Scientist: The target is a WXG100 family type VII secretion target from Chloroflexota, possibly just one domain: MNDDITVMDLNATEDASMMLANVFDEIQKQMAMVQMALQFIEENGRGKWLDAVRDDVDMLQLQLTESAALTADISDYLFDMVNTFRGDSEYVDGDDLEDYE

The starting antibody Fv, numbered sequentially along each chain, is: VH: DVQLQESGPSLVKPSQTLSLTCSVTGDRISRIRWSWIRKFPGNRLEYMGYVLFDGATNYNPSLKSRISITRDTSKNQYYLDLNSVTTEDTATYYCANGRDVYWGQGTLVTVSA VL: DIVLTQSPATLSVTPGNSVSLSCRASQSVWGFLHWYQQKSHESPRLLIKFASKLLSGIPSRFSGSGSGTDFTLSINSVETEDFGMYFCQQELIFPFTFGGGTKLEIK

Folding the sequences together gives this model.
């Protein structure tokens, strides 16, 4: 049976927001490690092979940066929605919703 | 909406501990990062460190043995302790939240004998 | 630590004209570069995140570009409320660092 009712579990949604924030922090740490490795290679090498590596990493960094930014944005969006619903829902609880039937 | 307010002493003596509180109010409080940032005379900004929602911290290595950032999420507060201050720690101290989207108004702390 | 060098240090402009502010990183920060505005006696205000993503509520005359080591903040048709300090900040390699700032002032 299809579920036509939209329900937000505020605690679960807040937990998901926090999990995504932690994922962002881990992604950022891994990307930092990649950049530090590249910096080490660039300081200890040169030539056309390094230019090719740099070009590939530049493309990868654009995709990874956007993915990290989207992860953070989704975390922020969920957090904002939870805060909005808790601010508004102080005056709307499950008993009030049942009364509309 | 979200408001942050720093509180604590405006004058601290050398060798003492600087302790600040950031109180967060409003209906939209980010849980991603709770940060302390300071601005020295001459417009130089320094990222001091942060605490994440799960309690994990990251401290600027220049401060690592002197700094502690803690939080109490039930009070919507987080704290800065900076030990063994010198006159070089004179700065305006800001708390920030939401990956540094929401900033307090800042509090000037002067370290002098 | 990653050094962010902002230029020019001071930029004088007549309202209505357009300006570009530069931020150069000592090594690549990918797209983890953010721009802040700070007016006198105010706290910093985030304008642009991840080099080019304009925050909600920031006027569309602000834009950012760049990746890696070279970044630009552009203000199209400067308004009187835009005068103040502008800082770039990198968020890739901890400790996160700020540039020395560019002061935008009325000509």
């Amino acid at each position: 049976m299809n579920d036509d009712i939209t329900v937000m579990d505020l605690n679960a949604t807040e937990d998901a927001s926090m999990m995504l924030a932690n994922v962002f922090d881990e992604i950022q740490k891994q990307m930092a490690m990649v950049q530090m490795a590249l910096q080490f290679i660039e300081e200890n090498g040169r030539g056309k092979w390094l230019d090719a590596v740099r070009d590939d990493v530049d493309m990868l960094q654009l995709q990874l940066t956007e993915s990290a930014a989207l992860t953070a944005d989704i975390s922020d969006y969920l957090f904002d929605m939870v805060n909005t619903f808790r601010g508004d829902s102080e005056y709307v609880d499950g008993d009030d919703l049942e009364d509309y039937e | 909406d979200v408001q942050l307010q720093e509180s604590g002493p405006s004058l601290v003596k050398p060798s003492q501990t600087l302790s600040l509180t950031c109180s967060v109010t409003g209906d939209r409080i980010s849980r991603i990062r709770w940060s302390w940032i300071r601005k020295f005379p001459g417009n130089r900004l320094e990222y001091m460190g942060y605490v994440l929602f799960d309690g994990a911290t990251n401290y600027n290595p220049s401060l690592k043995s002197r700094i502690s950032i803690t939080r109490d999420t039930s009070k919507n507060q987080y704290y800065l302790d900076l030990n063994s201050v010198t006159t070089e720690d004179t700065a305006t101290y800001y708390c920030a939240n939401g990956r540094d989207v929401y900033w307090g108004q800042g509090t000037l702390v002067t370290v002098s004998a | 630590d990653i050094v962010l060098t902002q230029s020019p240090a001071t930029l004088s402009v007549t309202p209505g004209n357009s300006v570009s502010l530069s931020c150069r990183a000592s090594q690549s920060v990918w797209g983890f570069l953010h721009w802040y505005q700070q007016k006198s006696h105010e706290s910093p205000r985030l304008l642009i995140k991840f080099a080019s993503k304009l925050l909600s509520g920031i006027p569309s005359r602000f834009s950012g570009s760049g990746s890696g080591t070279d970044f630009t903040l552009s203000i199209n048709s400067v308004e009187t409320e835009d005068f103040g300090m502008y800082f770039c900040q990198q968020e890739l390699i901890f400790p996160f660092t700020f540039g020395g700032g560019t002061k935008l002032e009325i000509k």

Where does it sit?

Colleague: On a helical surface. The light chain covers the target's Phe24, Gln28, Met31 and Gln35, while the heavy chain reaches Met18, Asp76 and Phe79. All structures and outcomes here are computed expectations, and real binding may differ.

Scientist: What does heavy-chain I32R do in the first round?

Colleague: It is predicted to be tolerated, without improvement. In CDR-H1, isoleucine grazes the target's Ala21 and Asp76. Arginine forms salt bridges with Asp76 and Asp80 and packs against Phe79, yet the parent sequence stays.

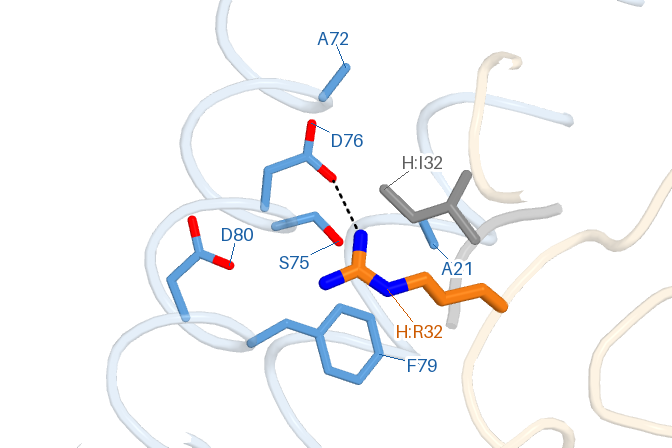
Heavy-chain I32R near target Asp76, Phe79 and Asp80, with the old side chain gray, the new orange and target residues blue. Dashes in these pictures mark polar contacts in a single prediction; the text goes by what most predictions agree on, which may be fewer bonds.

Scientist: And heavy-chain R31I/L52R with light-chain L92V?

Colleague: A predicted loss. Heavy-chain Ile31 still touches the target's Phe79, and Arg52 gains bonds to its Asn22 and Asp25. But light-chain Val92 gives up leucine's backbone hydrogen bond to target Gln28 and its packing on Met31, Ala32 and Gln35. That may be the cost, though the edits are not separated.

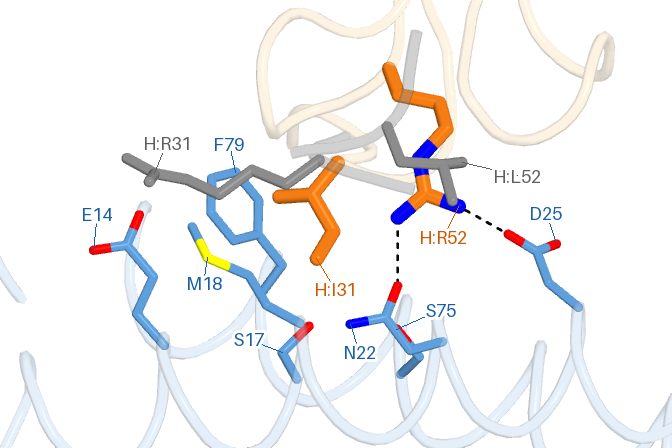
Heavy-chain R31I/L52R near target Asn22, Asp25 and Phe79.

Scientist: What about heavy-chain D54S?

Colleague: The modelled interaction gets weaker. Neither residue at this CDR-H2 position touches the target consistently, so direct contacts don't explain it. Elsewhere, light-chain Phe96 leaves target Gln28.

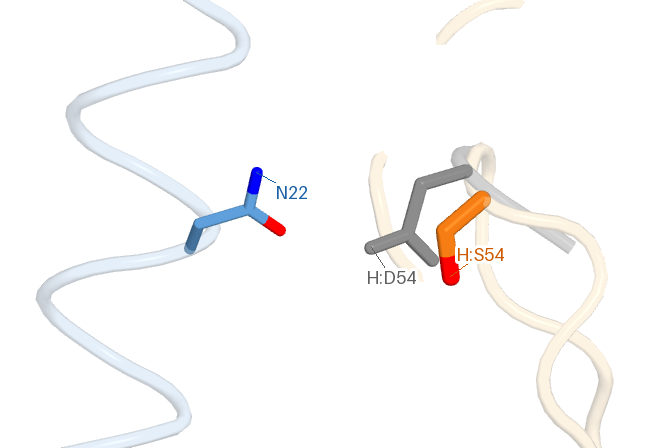
Heavy-chain D54S near target Asn22.

Scientist: Light-chain F32W?

Colleague: It is predicted to be advantageous. This CDR-L1 tryptophan keeps phenylalanine's packing on the target's Phe24, Gln28, Met31 and Thr65, reaches Ala68, and hydrogen-bonds to Thr65. A larger ring with an NH donor seems to suit this partly polar patch. It enters the parent sequence.

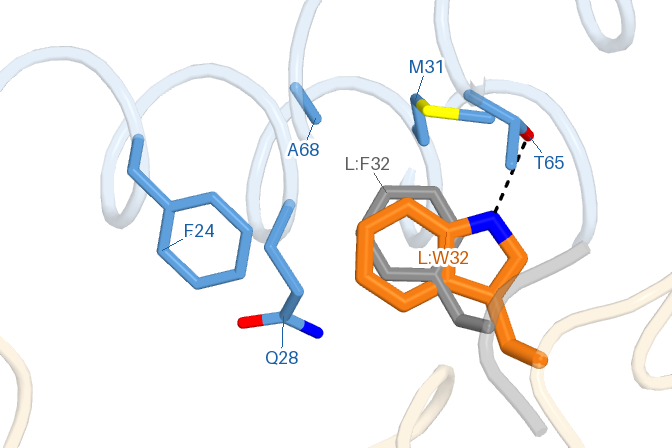
Light-chain F32W among target Phe24, Gln28, Met31, Thr65 and Ala68.

Scientist: How does heavy-chain R28Q compare with that new parent sequence?

Colleague: It is predicted to be harmless, but is not kept. Arginine lies against target Asp80, while glutamine only brushes Glu14, Phe79 and Arg86, suggesting the old contact matters little.

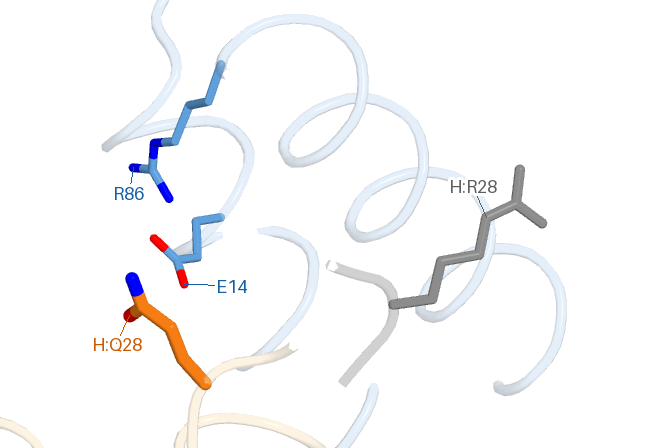
Heavy-chain R28Q near target Glu14 and Arg86, with the old binder overlaid on the new pose.

Scientist: Heavy-chain D27L/I32F together with light-chain F96Q?

Colleague: They are predicted to destabilize the complex. The pose shifts: heavy-chain Leu27 meets the target's Glu14 and Phe79, and position 32 trades Ala21, Phe24 and Ala72 for Glu14, Ser17, Met18 and Phe79. Light-chain Gln96 loses the ring's contact with target Gln28. No single edit can be blamed.

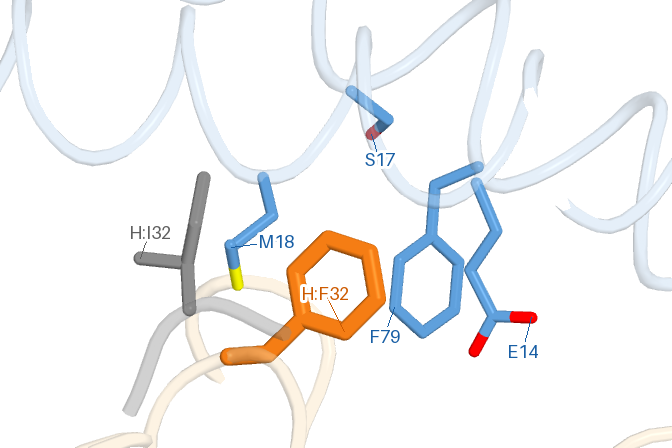
Heavy-chain I32F near target Ser17, Met18 and Phe79, with the old binder overlaid on the new pose.

Scientist: And light-chain F96Y alone?

Colleague: It is predicted to be harmful. In CDR-L3, tyrosine replaces packing on target Gln28 with a hydrogen bond, while light-chain Leu92 loses its backbone bond to that glutamine. The hydroxyl may simply displace a better arrangement.

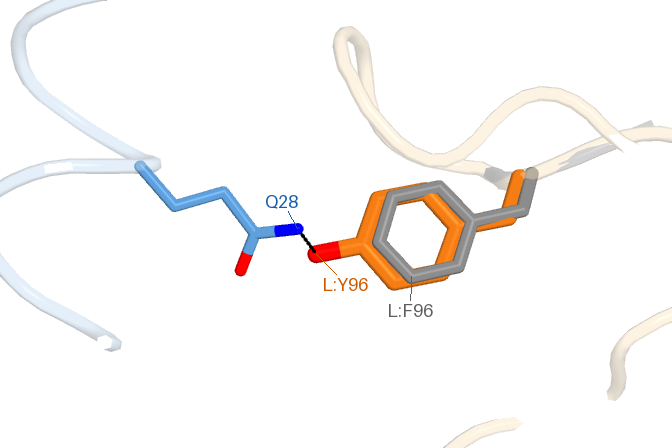
Light-chain F96Y beside target Gln28.

Scientist: What happens with light-chain S28P?

Colleague: The prediction is a loss. Serine's backbone hydrogen-bonds to target Gln35, which proline hardly reaches. Proline lacks a backbone NH and restricts the loop, which may explain why the pose shifts and light-chain Trp30 leaves target Met31.

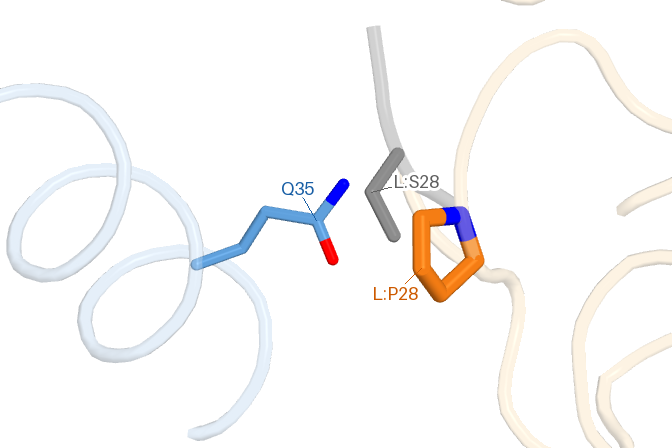
Light-chain S28P beside target Gln35.

Scientist: Heavy-chain L52K/D54N with light-chain L92V?

Colleague: That combination is predicted to be severely damaging. Heavy-chain Lys52 pairs with the target's Asp25 but sits near its like-charged Lys29, and Asn54 makes no lasting contact. Light-chain Val92 again loses leucine's packing and backbone bond. Repulsion and poorer fit could both contribute.

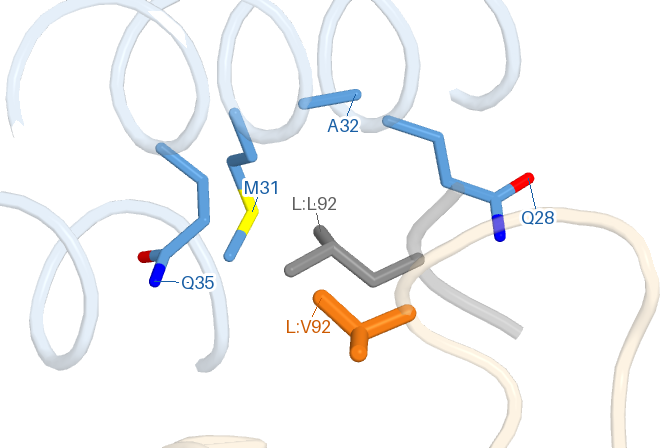
Light-chain L92V near target Gln28, Met31, Ala32 and Gln35.

Scientist: Heavy-chain I29T?

Colleague: No real change is predicted. The smaller, polar threonine keeps only a trace of isoleucine's packing on target Phe79, so that contact appears dispensable.

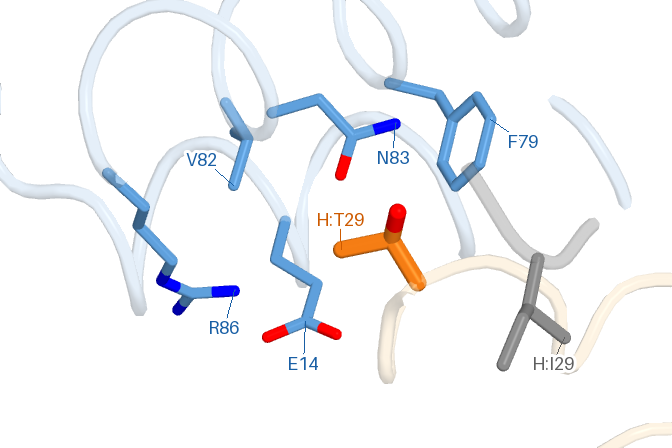
Heavy-chain I29T near target Phe79, with the old binder overlaid on the new pose.

Scientist: And heavy-chain I29V, which stays nonpolar?

Colleague: It too is predicted to be tolerated. Valine likewise only skims target Phe79, while heavy-chain Arg28 gains a salt bridge to target Glu14. The parent sequence keeps Ile29.

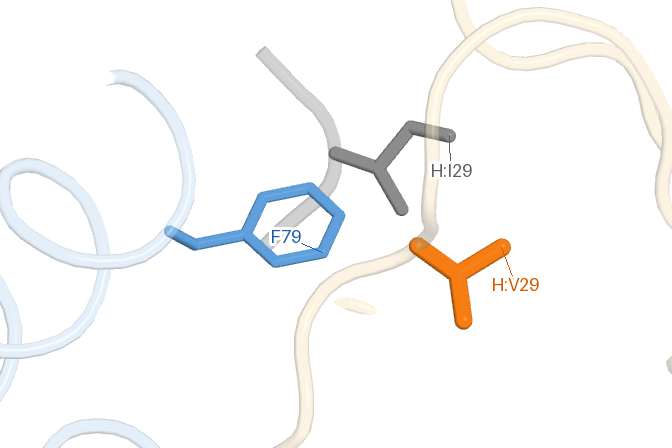
Heavy-chain I29V beside target Phe79.

Scientist: What does the round with heavy-chain L52E show?

Colleague: The modelled interaction gets stronger. Leucine rests against the target's Asp25, whereas glutamate forms a salt bridge with its Lys29. Complementing that lysine seems useful, consistent with the earlier basic residues here, though those came with other edits. Glu52 is carried forward.

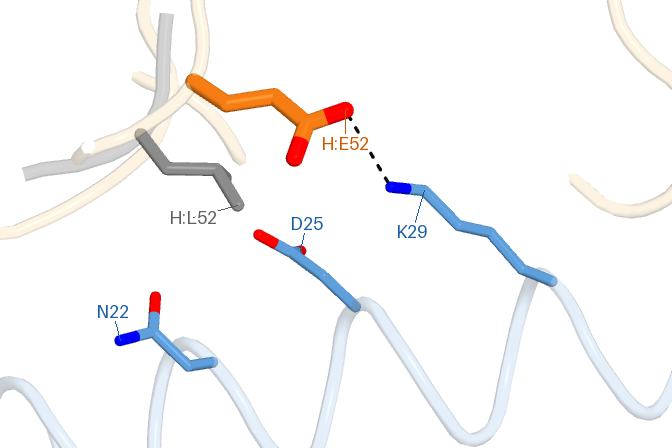
Heavy-chain L52E near target Asp25 and Lys29.

Scientist: Heavy-chain D27F with light-chain W30H/F50S?

Colleague: A large predicted loss, with no reliable placement of the antibody. In the parent sequence, heavy-chain Asp27 touches target Phe79. Light-chain Trp30 covers the target's Met31, Val34, Gln35, Val57 and Gln61, and Phe50 covers its Phe24, Thr65 and Ala69. Shrinking both aromatics plausibly removes too much packing, but no edit is isolated.

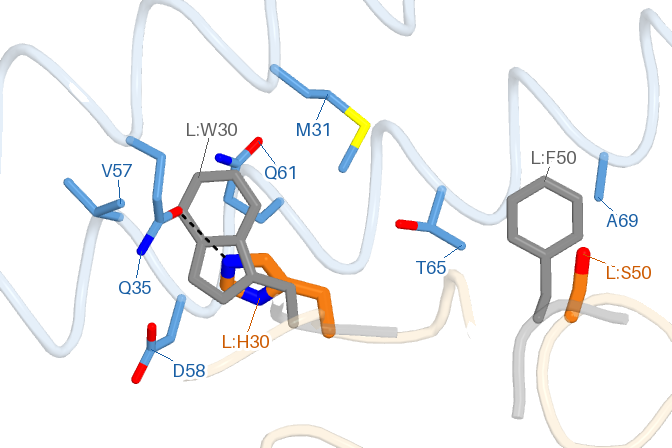
Light-chain W30H/F50S near target Met31, Gln35, Val57, Thr65 and Ala69.

Scientist: Heavy-chain R31H?

Colleague: It is predicted to be neutral and is not adopted. Histidine keeps contact with target Met18 but loses arginine's hydrogen bond to Ser17 and packing on Phe79, which therefore seem nonessential.

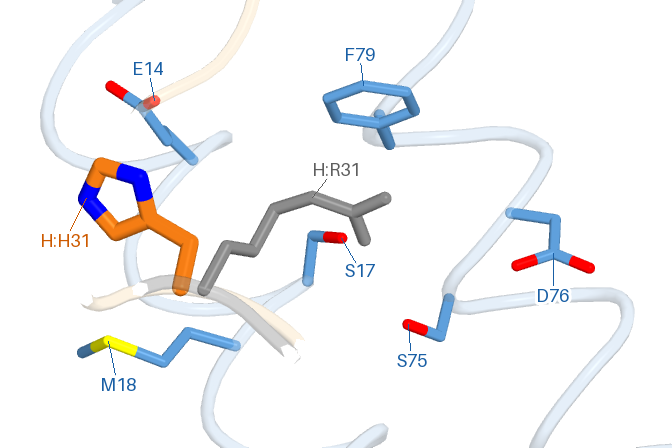
Heavy-chain R31H near target Ser17, Met18 and Phe79.

Scientist: And heavy-chain R28K/F53P with light-chain E91Y?

Colleague: Together they are predicted to stabilize the complex, and become the parent sequence. Heavy-chain Lys28 keeps the salt bridge to target Glu14 and adds packing on Phe79, though it remains near positive Arg86. Pro53 largely gives up phenylalanine's contact with target Asn22. Light-chain Tyr91 trades a backbone bond to target Gln28 for packing on Phe24. Heavy-chain Arg33 also engages the target's Asp25 and Gln28. The credit cannot be divided.

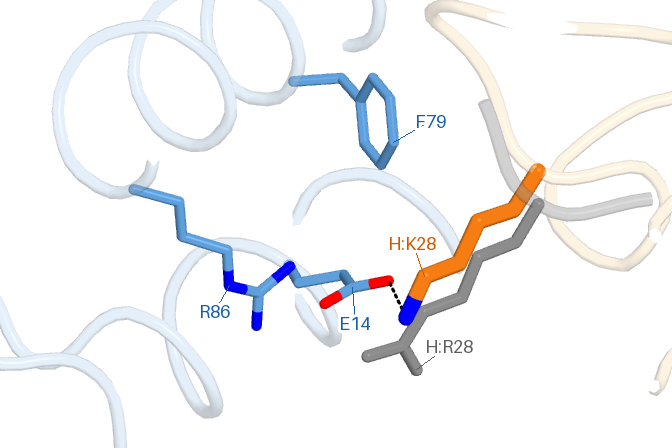
Heavy-chain R28K near target Glu14, Phe79 and Arg86.

Scientist: What about light-chain W32Y?

Colleague: It is predicted to be damaging. Tyrosine keeps packing on the target's Gln28, Met31 and Thr65, but loses Phe24, Ala68 and the hydrogen bond to Thr65. Like phenylalanine, it apparently cannot match tryptophan's breadth and donor placement.

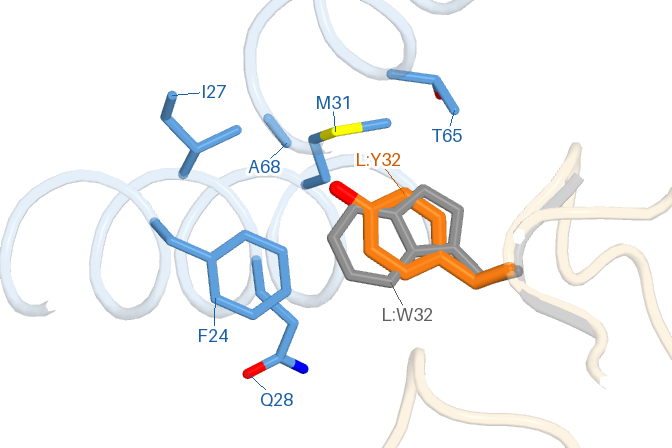
Light-chain W32Y among target Phe24, Met31, Thr65 and Ala68.

Scientist: Light-chain L92H?

Colleague: The modelled interaction gets much weaker. Histidine retains target Met31 but loses Ala32, Gln35 and the backbone bond to Gln28. This edit stands alone, and with the valine rounds it suggests that leucine's shape matters as well as its nonpolar character.

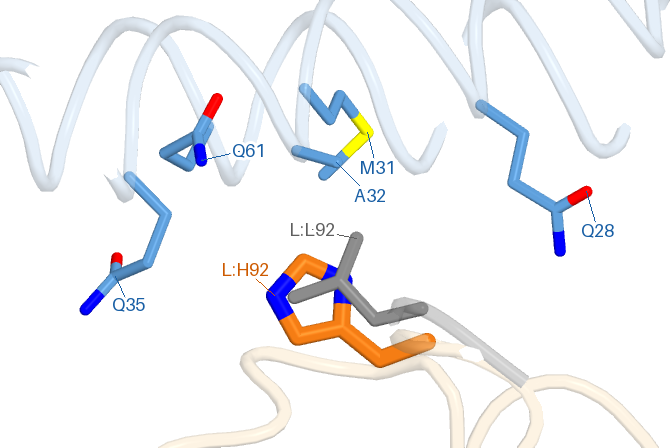
Light-chain L92H near target Gln28, Met31, Ala32 and Gln35.

Scientist: And light-chain K53I?

Colleague: It is predicted to be harmless, with no advantage. This CDR-L2 edit removes a salt bridge to target Glu66 and most packing on Ala69. Perhaps water offsets much of that charge pair's value. Lysine stays.

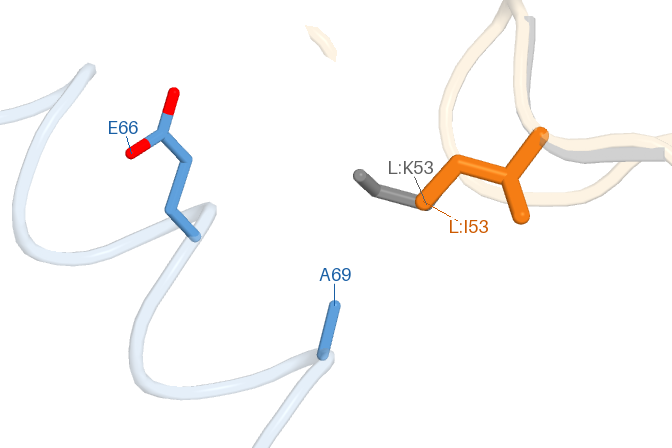
Light-chain K53I near target Glu66 and Ala69.

Scientist: Which design comes out best overall?

Colleague: The one carrying heavy-chain R28K/L52E/F53P and light-chain F32W/E91Y. It is a large predicted gain over the start, with a confidently modelled interface: VH: DVQLQESGPSLVKPSQTLSLTCSVTGDKISRIRWSWIRKFPGNRLEYMGYVEPDGATNYNPSLKSRISITRDTSKNQYYLDLNSVTTEDTATYYCANGRDVYWGQGTLVTVSA VL: DIVLTQSPATLSVTPGNSVSLSCRASQSVWGWLHWYQQKSHESPRLLIKFASKLLSGIPSRFSGSGSGTDFTLSINSVETEDFGMYFCQQYLIFPFTFGGGTKLEIK

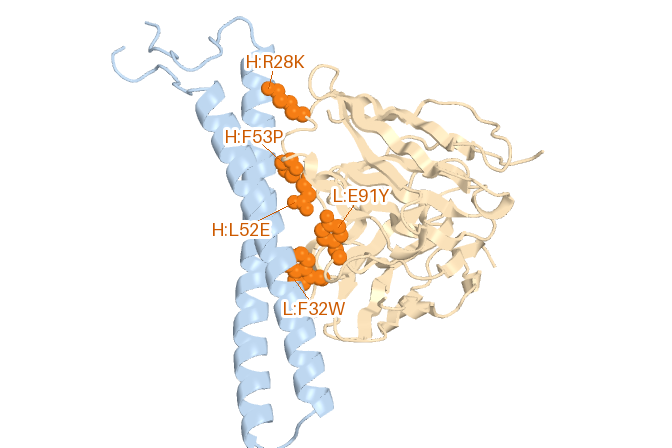
The final complex, target pale blue and binder pale orange, with side chains that differ from the start as orange spheres.

Scientist: So what does this target want from a binder?

Colleague: The predictions favor broad light-chain packing across the target's Phe24, Gln28, Met31 and Gln35. That means tryptophan at light-chain 32, leucine at 92, phenylalanine at 96, and Ser28 with its backbone bond. Light-chain Trp30 and Phe50 probably matter too, while Tyr91 is supported only in combination.

On the heavy chain, they favor glutamate at 52 facing target Lys29, and retaining Asp54. Arg99 pairs with target Asp76, though its importance is untested. Heavy-chain 28, 29 and 31 and light-chain 53 look more forgiving.

The predictions argue against proline at light-chain 28, smaller rings at 32, histidine or probably valine at 92, and a hydroxyl at 96. Positive charge at heavy-chain 52 is suspect, and extra salt bridges alone do not guarantee a predicted gain.